Notes on a minibinder for a GP-PDE domain: side chains at a helical interface

At the end of one helix on this target's surface sits a tyrosine, just before a short loop that carries an aspartate. A tyrosine offers a binder two things at once: a flat aromatic ring to pack against and a hydroxyl that can hydrogen-bond. Around it the site is mixed, with leucines, an isoleucine and alanines forming greasy patches, and lysines, glutamates, a histidine and glutamines at their edges. A good binder has to satisfy both kinds of surface.

The target is a GP-PDE domain-containing protein from Helicobacter. The binder is a minibinder, a small protein of three helices. No binding was measured for anything described here: the structures and the outcomes alike are computed, and whether any of these designs really binds is unknown.

Target sequence: MIIIGHKAIAYSSFVKITSIDEISSTNQSCIVWFDSSTFTQEEGLELAKHCCEYEVRYAVMIYTLSDLLLYAALLPQYLIIPKSVQHKAKQYQAIIEHYLLDCKLLCVIKSNAQLAKIAQMGIDGVIFKQVLDNIPSLQH
Starting binder sequence: GLTEYVELLLRRLVRRRERRAGRQRRRSGKLSPKQIEEIIEEFKEPMSDNPEDAEEVVSLFRLLLEIARRS

Here is the predicted structure of the unmutated complex.
Amino acid sequence: MIIIGHKAIAYSSFVKITSIDEISSTNQSCIVWFDSSTFTQEEGLELAKHCCEYEVRYAVMIYTLSDLLLYAALLPQYLIIPKSVQHKAKQYQAIIEHYLLDCKLLCVIKSNAQLAKIAQMGIDGVIFKQVLDNIPSLQH
Amino acid sequence: GLTEYVELLLRRLVRRRERRAGRQRRRSGKLSPKQIEEIIEEFKEPMSDNPEDAEEVVSLFRLLLEIARRS
Repeated sequence: MIIIGHKAIAYSSFVKITSIDEISSTNQSCIVWFDSSTFTQEEGLELAKHCCEYEVRYAVMIYTLSDLLLYAALLPQYLIIPKSVQHKAKQYQAIIEHYLLDCKLLCVIKSNAQLAKIAQMGIDGVIFKQVLDNIPSLQH
Repeated sequence: GLTEYVELLLRRLVRRRERRAGRQRRRSGKLSPKQIEEIIEEFKEPMSDNPEDAEEVVSLFRLLLEIARRS
């Protein structure tokens, strides 16, 4: 199981983006990510298409099966589901495996107490919420 | 627009389905109505416990099915 944000396990930094222009200011060692719900479906897919075309490592938070499939075709490193969608996680994982989609599914968790439950579901992995909330501080 | 992303998805699903069947034949450039219909039927079975999600996805594919039938 993939575990992102656990203190004992090395992981890449995640940088939230809201536009293509913000990608150029990110380190190549980072994974950029965005929340699909903050865009129209077409706008989010255009951002993902840019990442796919320029080989930018990226992740997308998704809320529906249609978005899971549409984004998966654009080769994100991760698809992230929030707690509100977690009840569909086994179904989403089964579809990813059935169609051999080349992306990993992550459930958002807040604490180690949730790890055993998610591990029993057979999901690809988890990401701690603080990793996604660690937006670079706007200083000054 | 959205149509291009739905088409990309369908092309990948058709290719995955053909590879699972052990067929890697000639690559035609155009999705046939039959290929799209087969993908639609595949989604209904694994989604029987969640019909609203299945219908959402099938609605995307039906848009492309209409386009394919007109060409």

The tyrosine is the target's Tyr99, and the aspartate is its Asp102. In the starting model, the binder's helix 1 lay along the target's Leu69, Leu70, Ala73 and Leu74, with Tyr5 near one end and Arg20 near the other. Helix 2 brought Phe43 and Met47 to the target's Leu65, Leu69, Ile95 and Tyr99. Helix 3 added Asp53, which paired with the target's Lys88. At each step a change was made to the best design so far, which we call the incumbent, and the result was compared with it.

The first step was Y5A, on the binder's helix 1. With this change, the complex was predicted to form far less readily, and the incumbent stayed. Tyr5 had packed on the target's Leu45, Glu46, Lys49 and Leu74. The model could not place Ala5 reliably, so its new contacts cannot be listed. Alanine is much smaller and has no ring, so the likely reason is that it could not fill the space the tyrosine had covered.

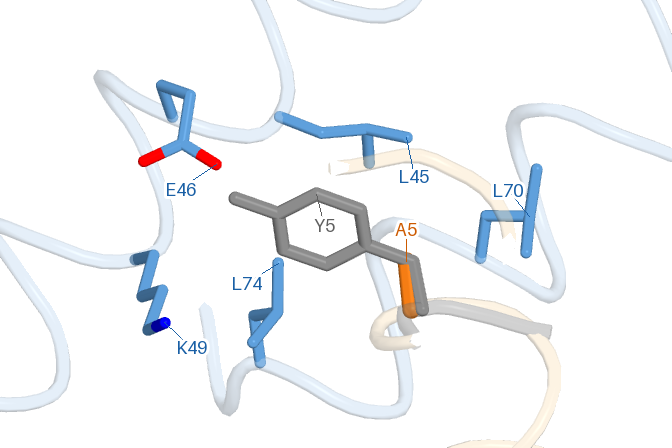
Close-up of Y5A, with the old side chain in gray, the new one in orange, and the target's Leu45, Glu46, Lys49, Leu70 and Leu74 in blue. In every panel, a dashed line is a polar contact in that particular model; the text follows the consensus of the predictions, so the two can differ.

The next step was G1E + D53E, which altered the loop before helix 1 and a position on helix 3. Introduced into the incumbent, the pair produced a predicted gain in binding to the target, and the new design became the incumbent. Residue 1 only grazed the target's Glu42, before and after. At position 53, the aspartate had packed on the target's Leu65 and formed a salt bridge with its Lys88. Glu53 kept both and added packing on Lys88, a hydrogen bond to the backbone of Leu65 and another to Tyr92. The binder's Glu56 lost its hydrogen bond to, and packing on, the target's Ser66. Glutamate carries the same charge as aspartate on a longer side chain, which may explain the wider reach. Because the changes came together, the gain cannot be assigned to either one.

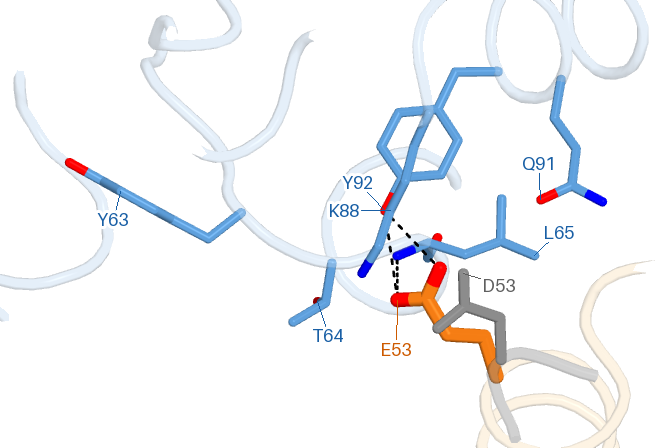
Close-up of D53E, with the target's Tyr63, Thr64, Leu65, Lys88, Gln91 and Tyr92 drawn.

Then came V6T + R20K, both on helix 1. The modelled effect on target engagement was a reduction relative to the incumbent, which was kept. Neither position had much to lose: residue 6 lightly touched the target's Leu70 and residue 20 its His98, and both still did so afterwards. Elsewhere, the binder's Arg12 lost its salt bridge with the target's Asp102. Threonine is more polar than valine and so may suit a leucine neighbor less well, but the contacts do not settle the matter, and the two changes were not separated.

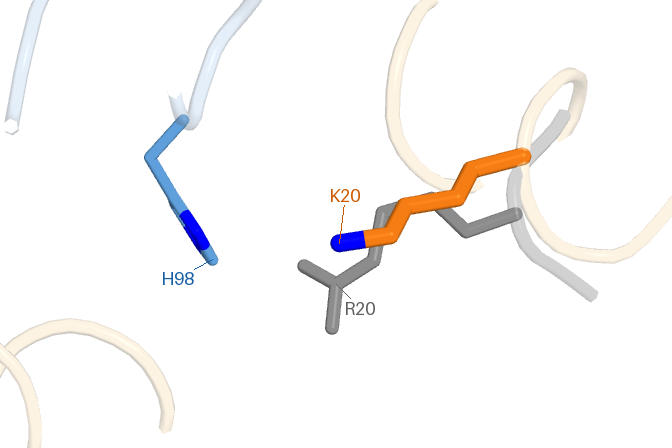
Close-up of R20K, with the target's His98 drawn.

The step after that returned to helix 1 with Y5N. With asparagine there, the complex was expected to form far less readily, and the incumbent stayed. The packing of Tyr5 on the target's Leu45, Glu46, Lys49 and Leu74 was again what stood to be lost, and again the new residue had no reliable placement. Asparagine is polar but small and not aromatic, so it probably makes a poor replacement for a ring lying against leucines.

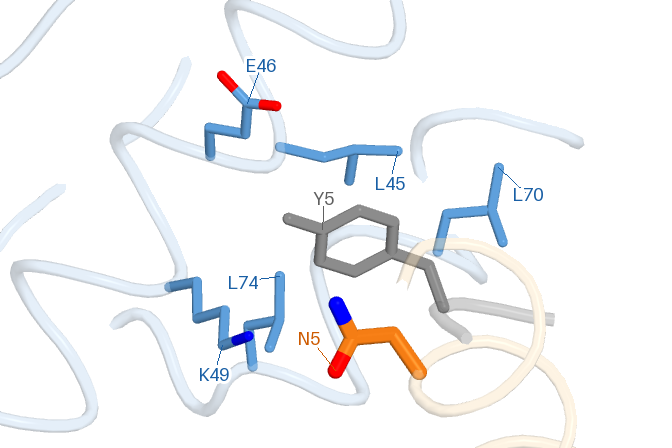
Close-up of Y5N, the variant laid onto the earlier design's pose, with the target's Leu45, Glu46, Lys49, Leu70 and Leu74 drawn.

Y5F was the subtler version of the same question, since it keeps the ring and removes only the hydroxyl. Introduced into the incumbent, it produced a predicted loss in binding to the target, though not one of the large ones, and it was not carried forward. Phe5 packed on the same target residues as Tyr5 had: Leu45, Glu46, Lys49 and Leu74. The listed contacts therefore do not account for the loss. One difference appeared next door, where the binder's Glu4 came close to the target's Glu46, placing like charges together, and that may have contributed.

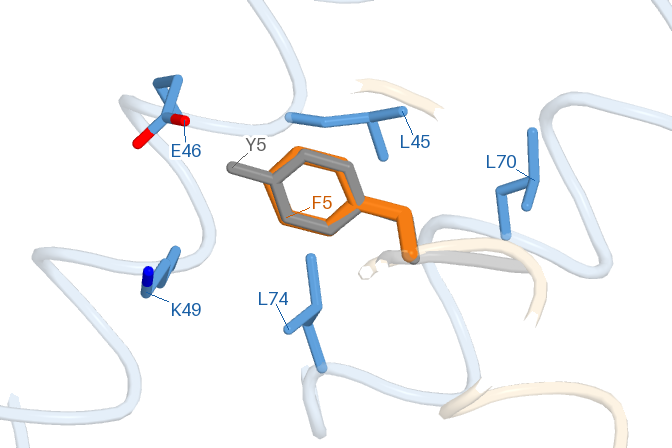
Close-up of Y5F, with the target's Leu45, Glu46, Lys49, Leu70 and Leu74 drawn.

Next was Y5N + R20H, at the two ends of the helix 1 contact. The modelled effect on target engagement was a large reduction relative to the incumbent, which stayed in place. Neither new side chain was placed with confidence. Tyr5 had packed on the target as before, while Arg20 had only grazed its His98. Y5N alone had already given a predicted loss of this size, so it is enough to account for the result, and the step says little about histidine at position 20.

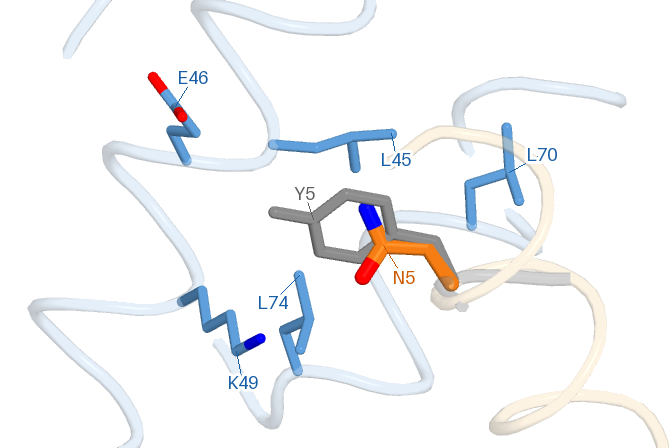
Close-up of Y5N, with the target's Leu45, Glu46, Lys49, Leu70 and Leu74 drawn.

E1D followed, in the loop that leads into helix 1. With this change, the complex was predicted to form far less readily, so the incumbent kept its glutamate. Glu1 had only grazed the target's Glu42, whereas Asp1 made a hydrogen bond to that residue through its own backbone. On paper that is a contact gained, and the charge was unchanged, so the contacts do not explain the size of the loss.

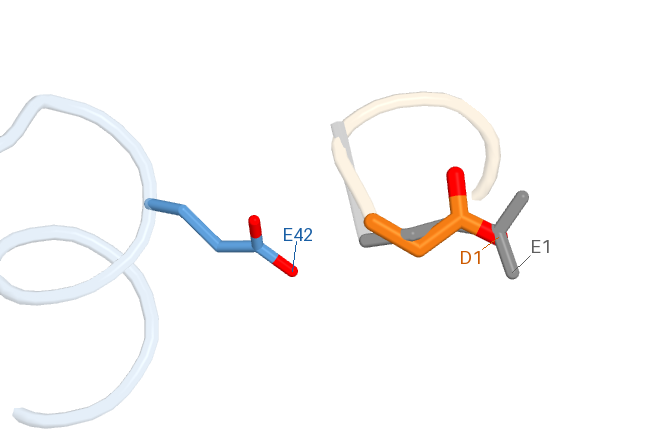
Close-up of E1D, with the target's Glu42 drawn.

The following step was P46V, on helix 2. Introduced into the incumbent, it produced a large predicted gain in binding to the target, and the valine was carried forward. Pro46 had packed on the target's Ile95; Val46 was modelled against its His98 instead. The binder's Arg12 also gained a hydrogen bond to the backbone of the target's Ala72. These are modest differences for so large an effect. Proline generally fits poorly within a helix, so part of the gain may come from a better-formed helix 2 and not from the new contact.

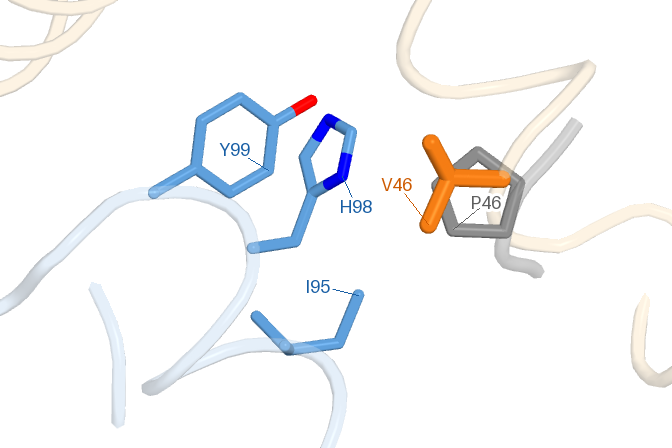
Close-up of P46V, with the target's Ile95, His98 and Tyr99 drawn.

D49G came next, in the loop between helices 2 and 3. The modelled effect on target engagement was a large reduction relative to the incumbent, which was retained. This residue had no steady contact with the target either before or after. What changed was the pose as a whole: the binder shifted, Phe43 no longer packed on the target's Leu65, and Glu53 lost its hydrogen bond to that residue's backbone. Glycine has no side chain and is unusually flexible, so it may have loosened the loop that positions helices 2 and 3.

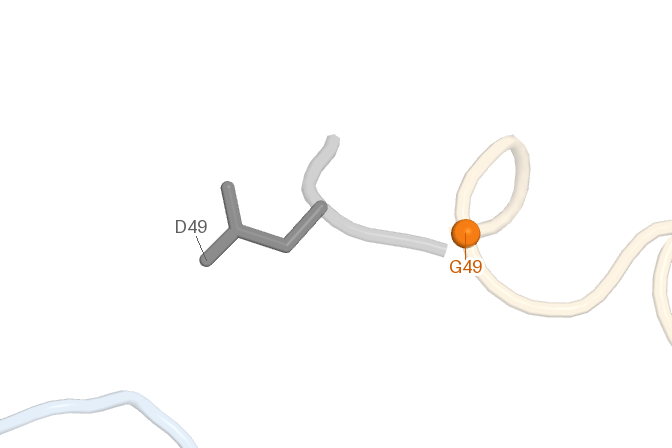
Close-up of D49G, the old binder laid onto the new pose, with no target residue close enough to be drawn.

One residue along the same loop, the next change was N50L. With leucine there, the complex was predicted to form more readily, and this design became the incumbent. Asn50 had made a hydrogen bond to the target's Gln91. Leu50 gave that up and packed on Lys88, Gln91 and Tyr92. Farther away, the binder's Arg20 gained a hydrogen bond to the target's His98, and its Glu42 gained both a hydrogen bond to and packing on Tyr99. Against that, Tyr5 no longer packed on the target's Glu46, nor Phe43 on Tyr99. The likely reason for the gain is that a larger, greasy side chain covers more of this patch than asparagine did.

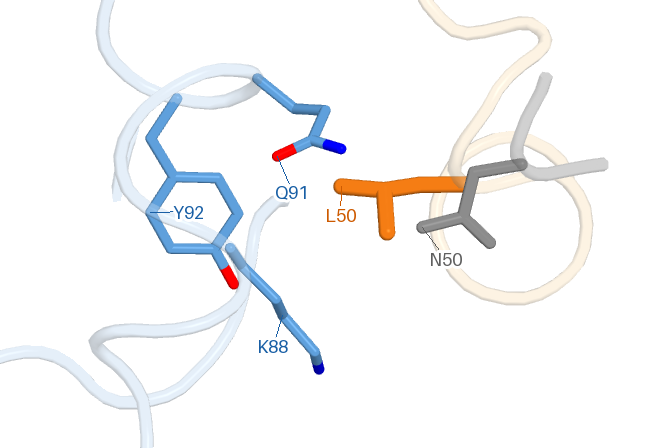
Close-up of N50L, with the target's Lys88, Gln91 and Tyr92 drawn.

E1S + F43I then altered the first loop and helix 2 together. Introduced into the incumbent, the pair produced no clear net change in predicted binding, and it was not adopted. Ser1 grazed the target's Glu42 much as Glu1 had. Phe43 had packed on the target's Leu65, Leu69 and Ile95, while Ile43 only lightly touched Leu69 and Tyr99. Arg12 lost its salt bridge with Asp102. In return, the binder's Leu9 packed on the target's Leu70 and Ala73, and Tyr5 regained Glu46. Those gains may have offset the losses.

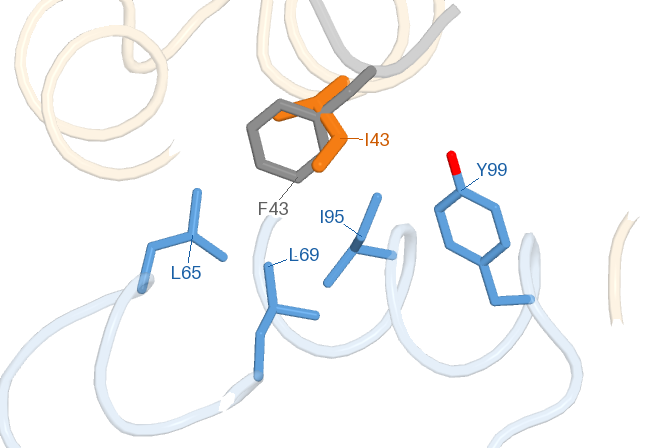
Close-up of F43I, with the target's Leu65, Leu69, Ile95 and Tyr99 drawn.

E42D, on the binder's helix 2, was the next step. The modelled effect on target engagement was comparable to the incumbent, which stayed. The binder's Glu42 had hydrogen-bonded to and packed on the target's Tyr99. Asp42 kept the hydrogen bond to Tyr99, added one to His98 and packed on His98 instead. Both side chains are acidic, which probably explains why the shorter one served about as well.

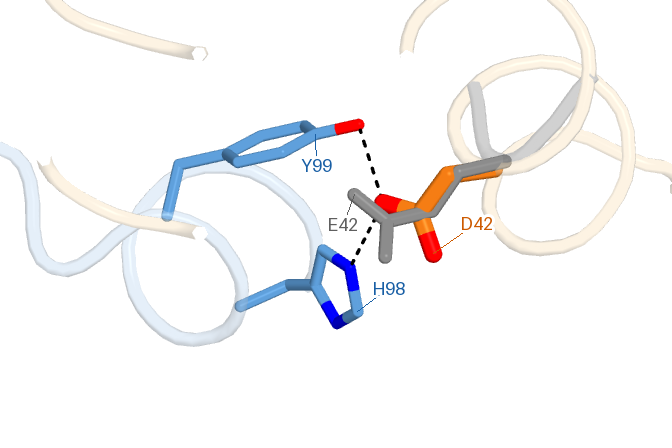
Close-up of E42D, with the target's His98 and Tyr99 drawn.

With R17H, on helix 1, the complex was expected to form about as readily as before, and the change was not kept. Neither Arg17 nor His17 had a steady contact with the target, which fits the flat result. Nearby, the binder's Arg12 exchanged its salt bridge with the target's Asp102 for packing on Leu75, with no visible penalty.

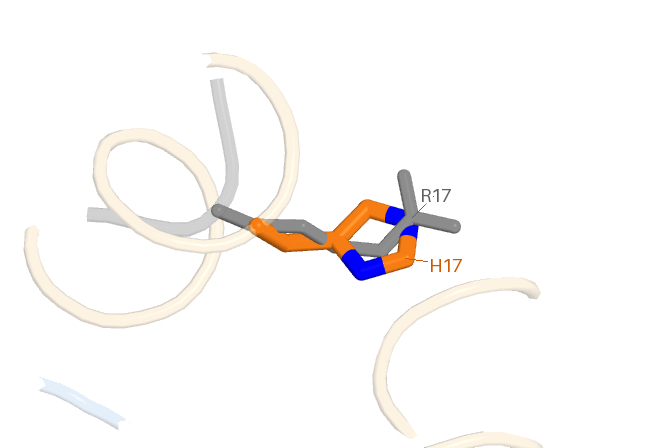
Close-up of R17H, with no target residue close enough to be drawn.

R15K + E42D paired a new helix 1 position with a change already seen. Introduced into the incumbent, it produced no clear net change in predicted binding, and the incumbent stayed. Residue 15 made no steady contact as arginine or as lysine, and both are positively charged. Asp42 again hydrogen-bonded to the target's His98 and Tyr99. The result agrees with that of E42D alone.

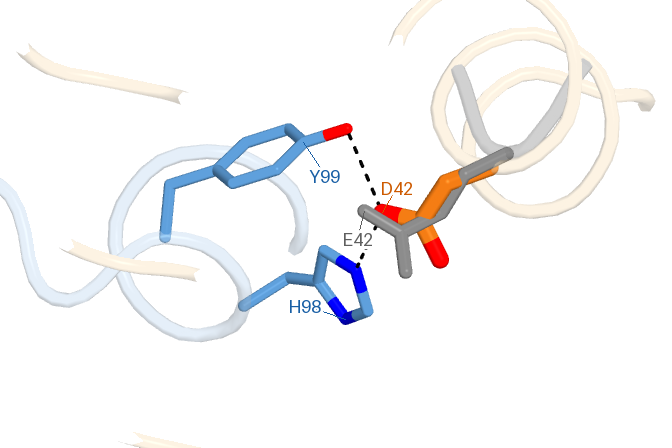
Close-up of E42D, with the target's His98 and Tyr99 drawn.

R12K tested the salt-bridging arginine of helix 1 directly. The modelled effect on target engagement was comparable to the incumbent, which was kept. Arg12 had paired with the target's Asp102; Lys12 packed on Ala73 instead, and the binder's Arg20 stopped packing on His98. Lysine keeps the positive charge, yet the salt bridge was gone and the prediction hardly moved, which suggests that this pairing adds little.

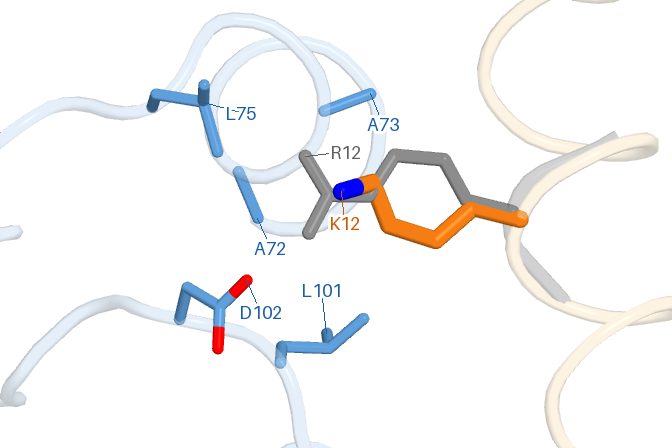
Close-up of R12K, with the target's Ala72, Ala73, Leu75, Leu101 and Asp102 drawn.

R12T went further and removed the charge. With threonine there, the complex was again predicted to form about as readily, and the incumbent stayed. Thr12 could not replace the salt bridge with Asp102 and only grazed the target's Ala73 and Leu101, while the binder's Leu9 gained packing on Leu70. This strengthens the inference that position 12 is tolerant.

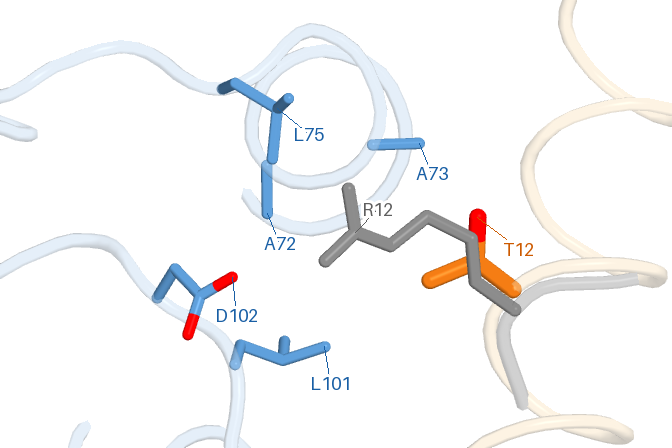
Close-up of R12T, with the target's Ala72, Ala73, Leu75, Leu101 and Asp102 drawn.

E42K reversed the charge at the binder's position 42. Introduced into the incumbent, it produced a large predicted loss in binding to the target, and the glutamate remained. The hydrogen bond to Tyr99 and the packing on it gave way to light touches on His98 and Tyr99, and the binder's Arg20 no longer packed on His98. Since the acidic aspartate had been tolerated here, the switch from negative to positive charge is the likely cause.

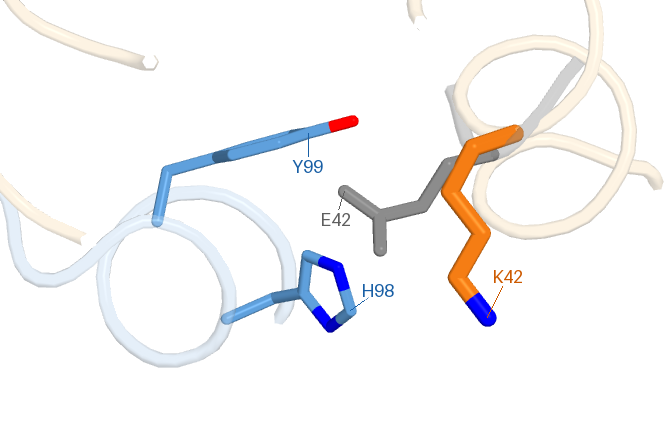
Close-up of E42K, with the target's His98 and Tyr99 drawn.

F43I was then tried alone. The modelled effect on target engagement was comparable to the incumbent, which was not replaced. Firm packing on the target's Leu65, Leu69 and Ile95 became light contact with Leu69, Ile95 and Tyr99. As in the earlier pair, the binder's Leu9 picked up Leu70 and Ala73, and Val46 now packed on Ala94. Isoleucine is also greasy, and the neighbors may have made up for the missing ring.

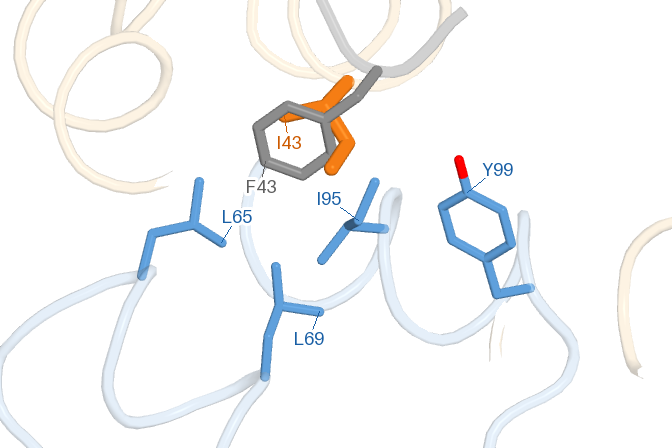
Close-up of F43I, with the target's Leu65, Leu69, Ile95 and Tyr99 drawn.

Y5K brought a long, charged side chain to position 5. With it, the complex was predicted to form far less readily, and the incumbent stayed. Tyr5 had packed on the target's Leu45, Lys49 and Leu74, but Lys5 kept only Leu45. Other contacts slipped too, including Leu8 on Ala73 and the Arg12 salt bridge with Asp102. A positive charge near the target's Lys49 is probably unwelcome, and length alone did not replace the ring.

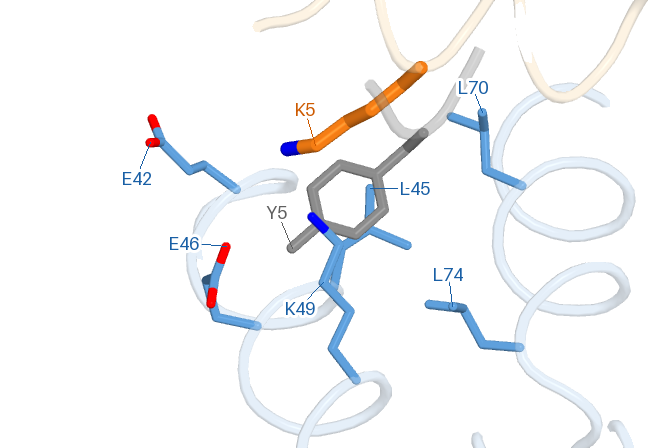
Close-up of Y5K, with the target's Glu42, Leu45, Glu46, Lys49, Leu70 and Leu74 drawn.

The best design overall was therefore the one that carried G1E, D53E, P46V and N50L together. It was predicted to bind far better than the starting design, and its modelled interface was a confident one.

Final binder sequence: ELTEYVELLLRRLVRRRERRAGRQRRRSGKLSPKQIEEIIEEFKEVMSDLPEEAEEVVSLFRLLLEIARRS

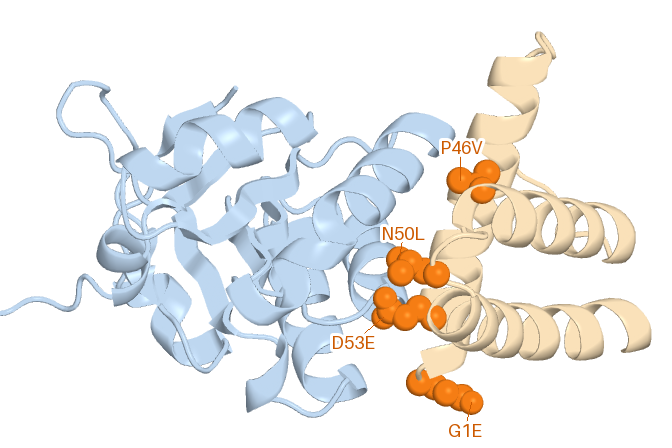
The whole final complex, with the target in pale blue, the binder in pale orange, and the side chains that differ from the start as orange spheres.

What does this target want from a binder? The predictions favor a tyrosine at position 5 above all, against the target's Leu45, Lys49 and Leu74. Alanine, asparagine and lysine all cost a great deal there, and even phenylalanine cost something. At position 42 they favor an acidic side chain that can hydrogen-bond to Tyr99, with glutamate and aspartate about equal and lysine to be avoided. At position 50 a greasy leucine over Lys88, Gln91 and Tyr92 is favored over asparagine, and at position 46 valine is strongly favored over proline. Glutamate at position 53 looks well suited to Lys88, Tyr92 and Leu65, but it arrived together with G1E, so its own share is unproven.

Some positions proved forgiving. Position 43 accepted isoleucine in place of phenylalanine, and position 12 accepted lysine or threonine despite the lost salt bridge with Asp102. Others call for care without a clear explanation: glycine at position 49 and aspartate at position 1 were both predicted to be very harmful, though the contacts at those residues gave no warning. The loss from V6T + R20K remains unassigned. Leu8, Leu9, Leu13, Met47 and Val57 also line the modelled interface, but none of them was varied, so their importance is a reasonable guess and not a tested prediction.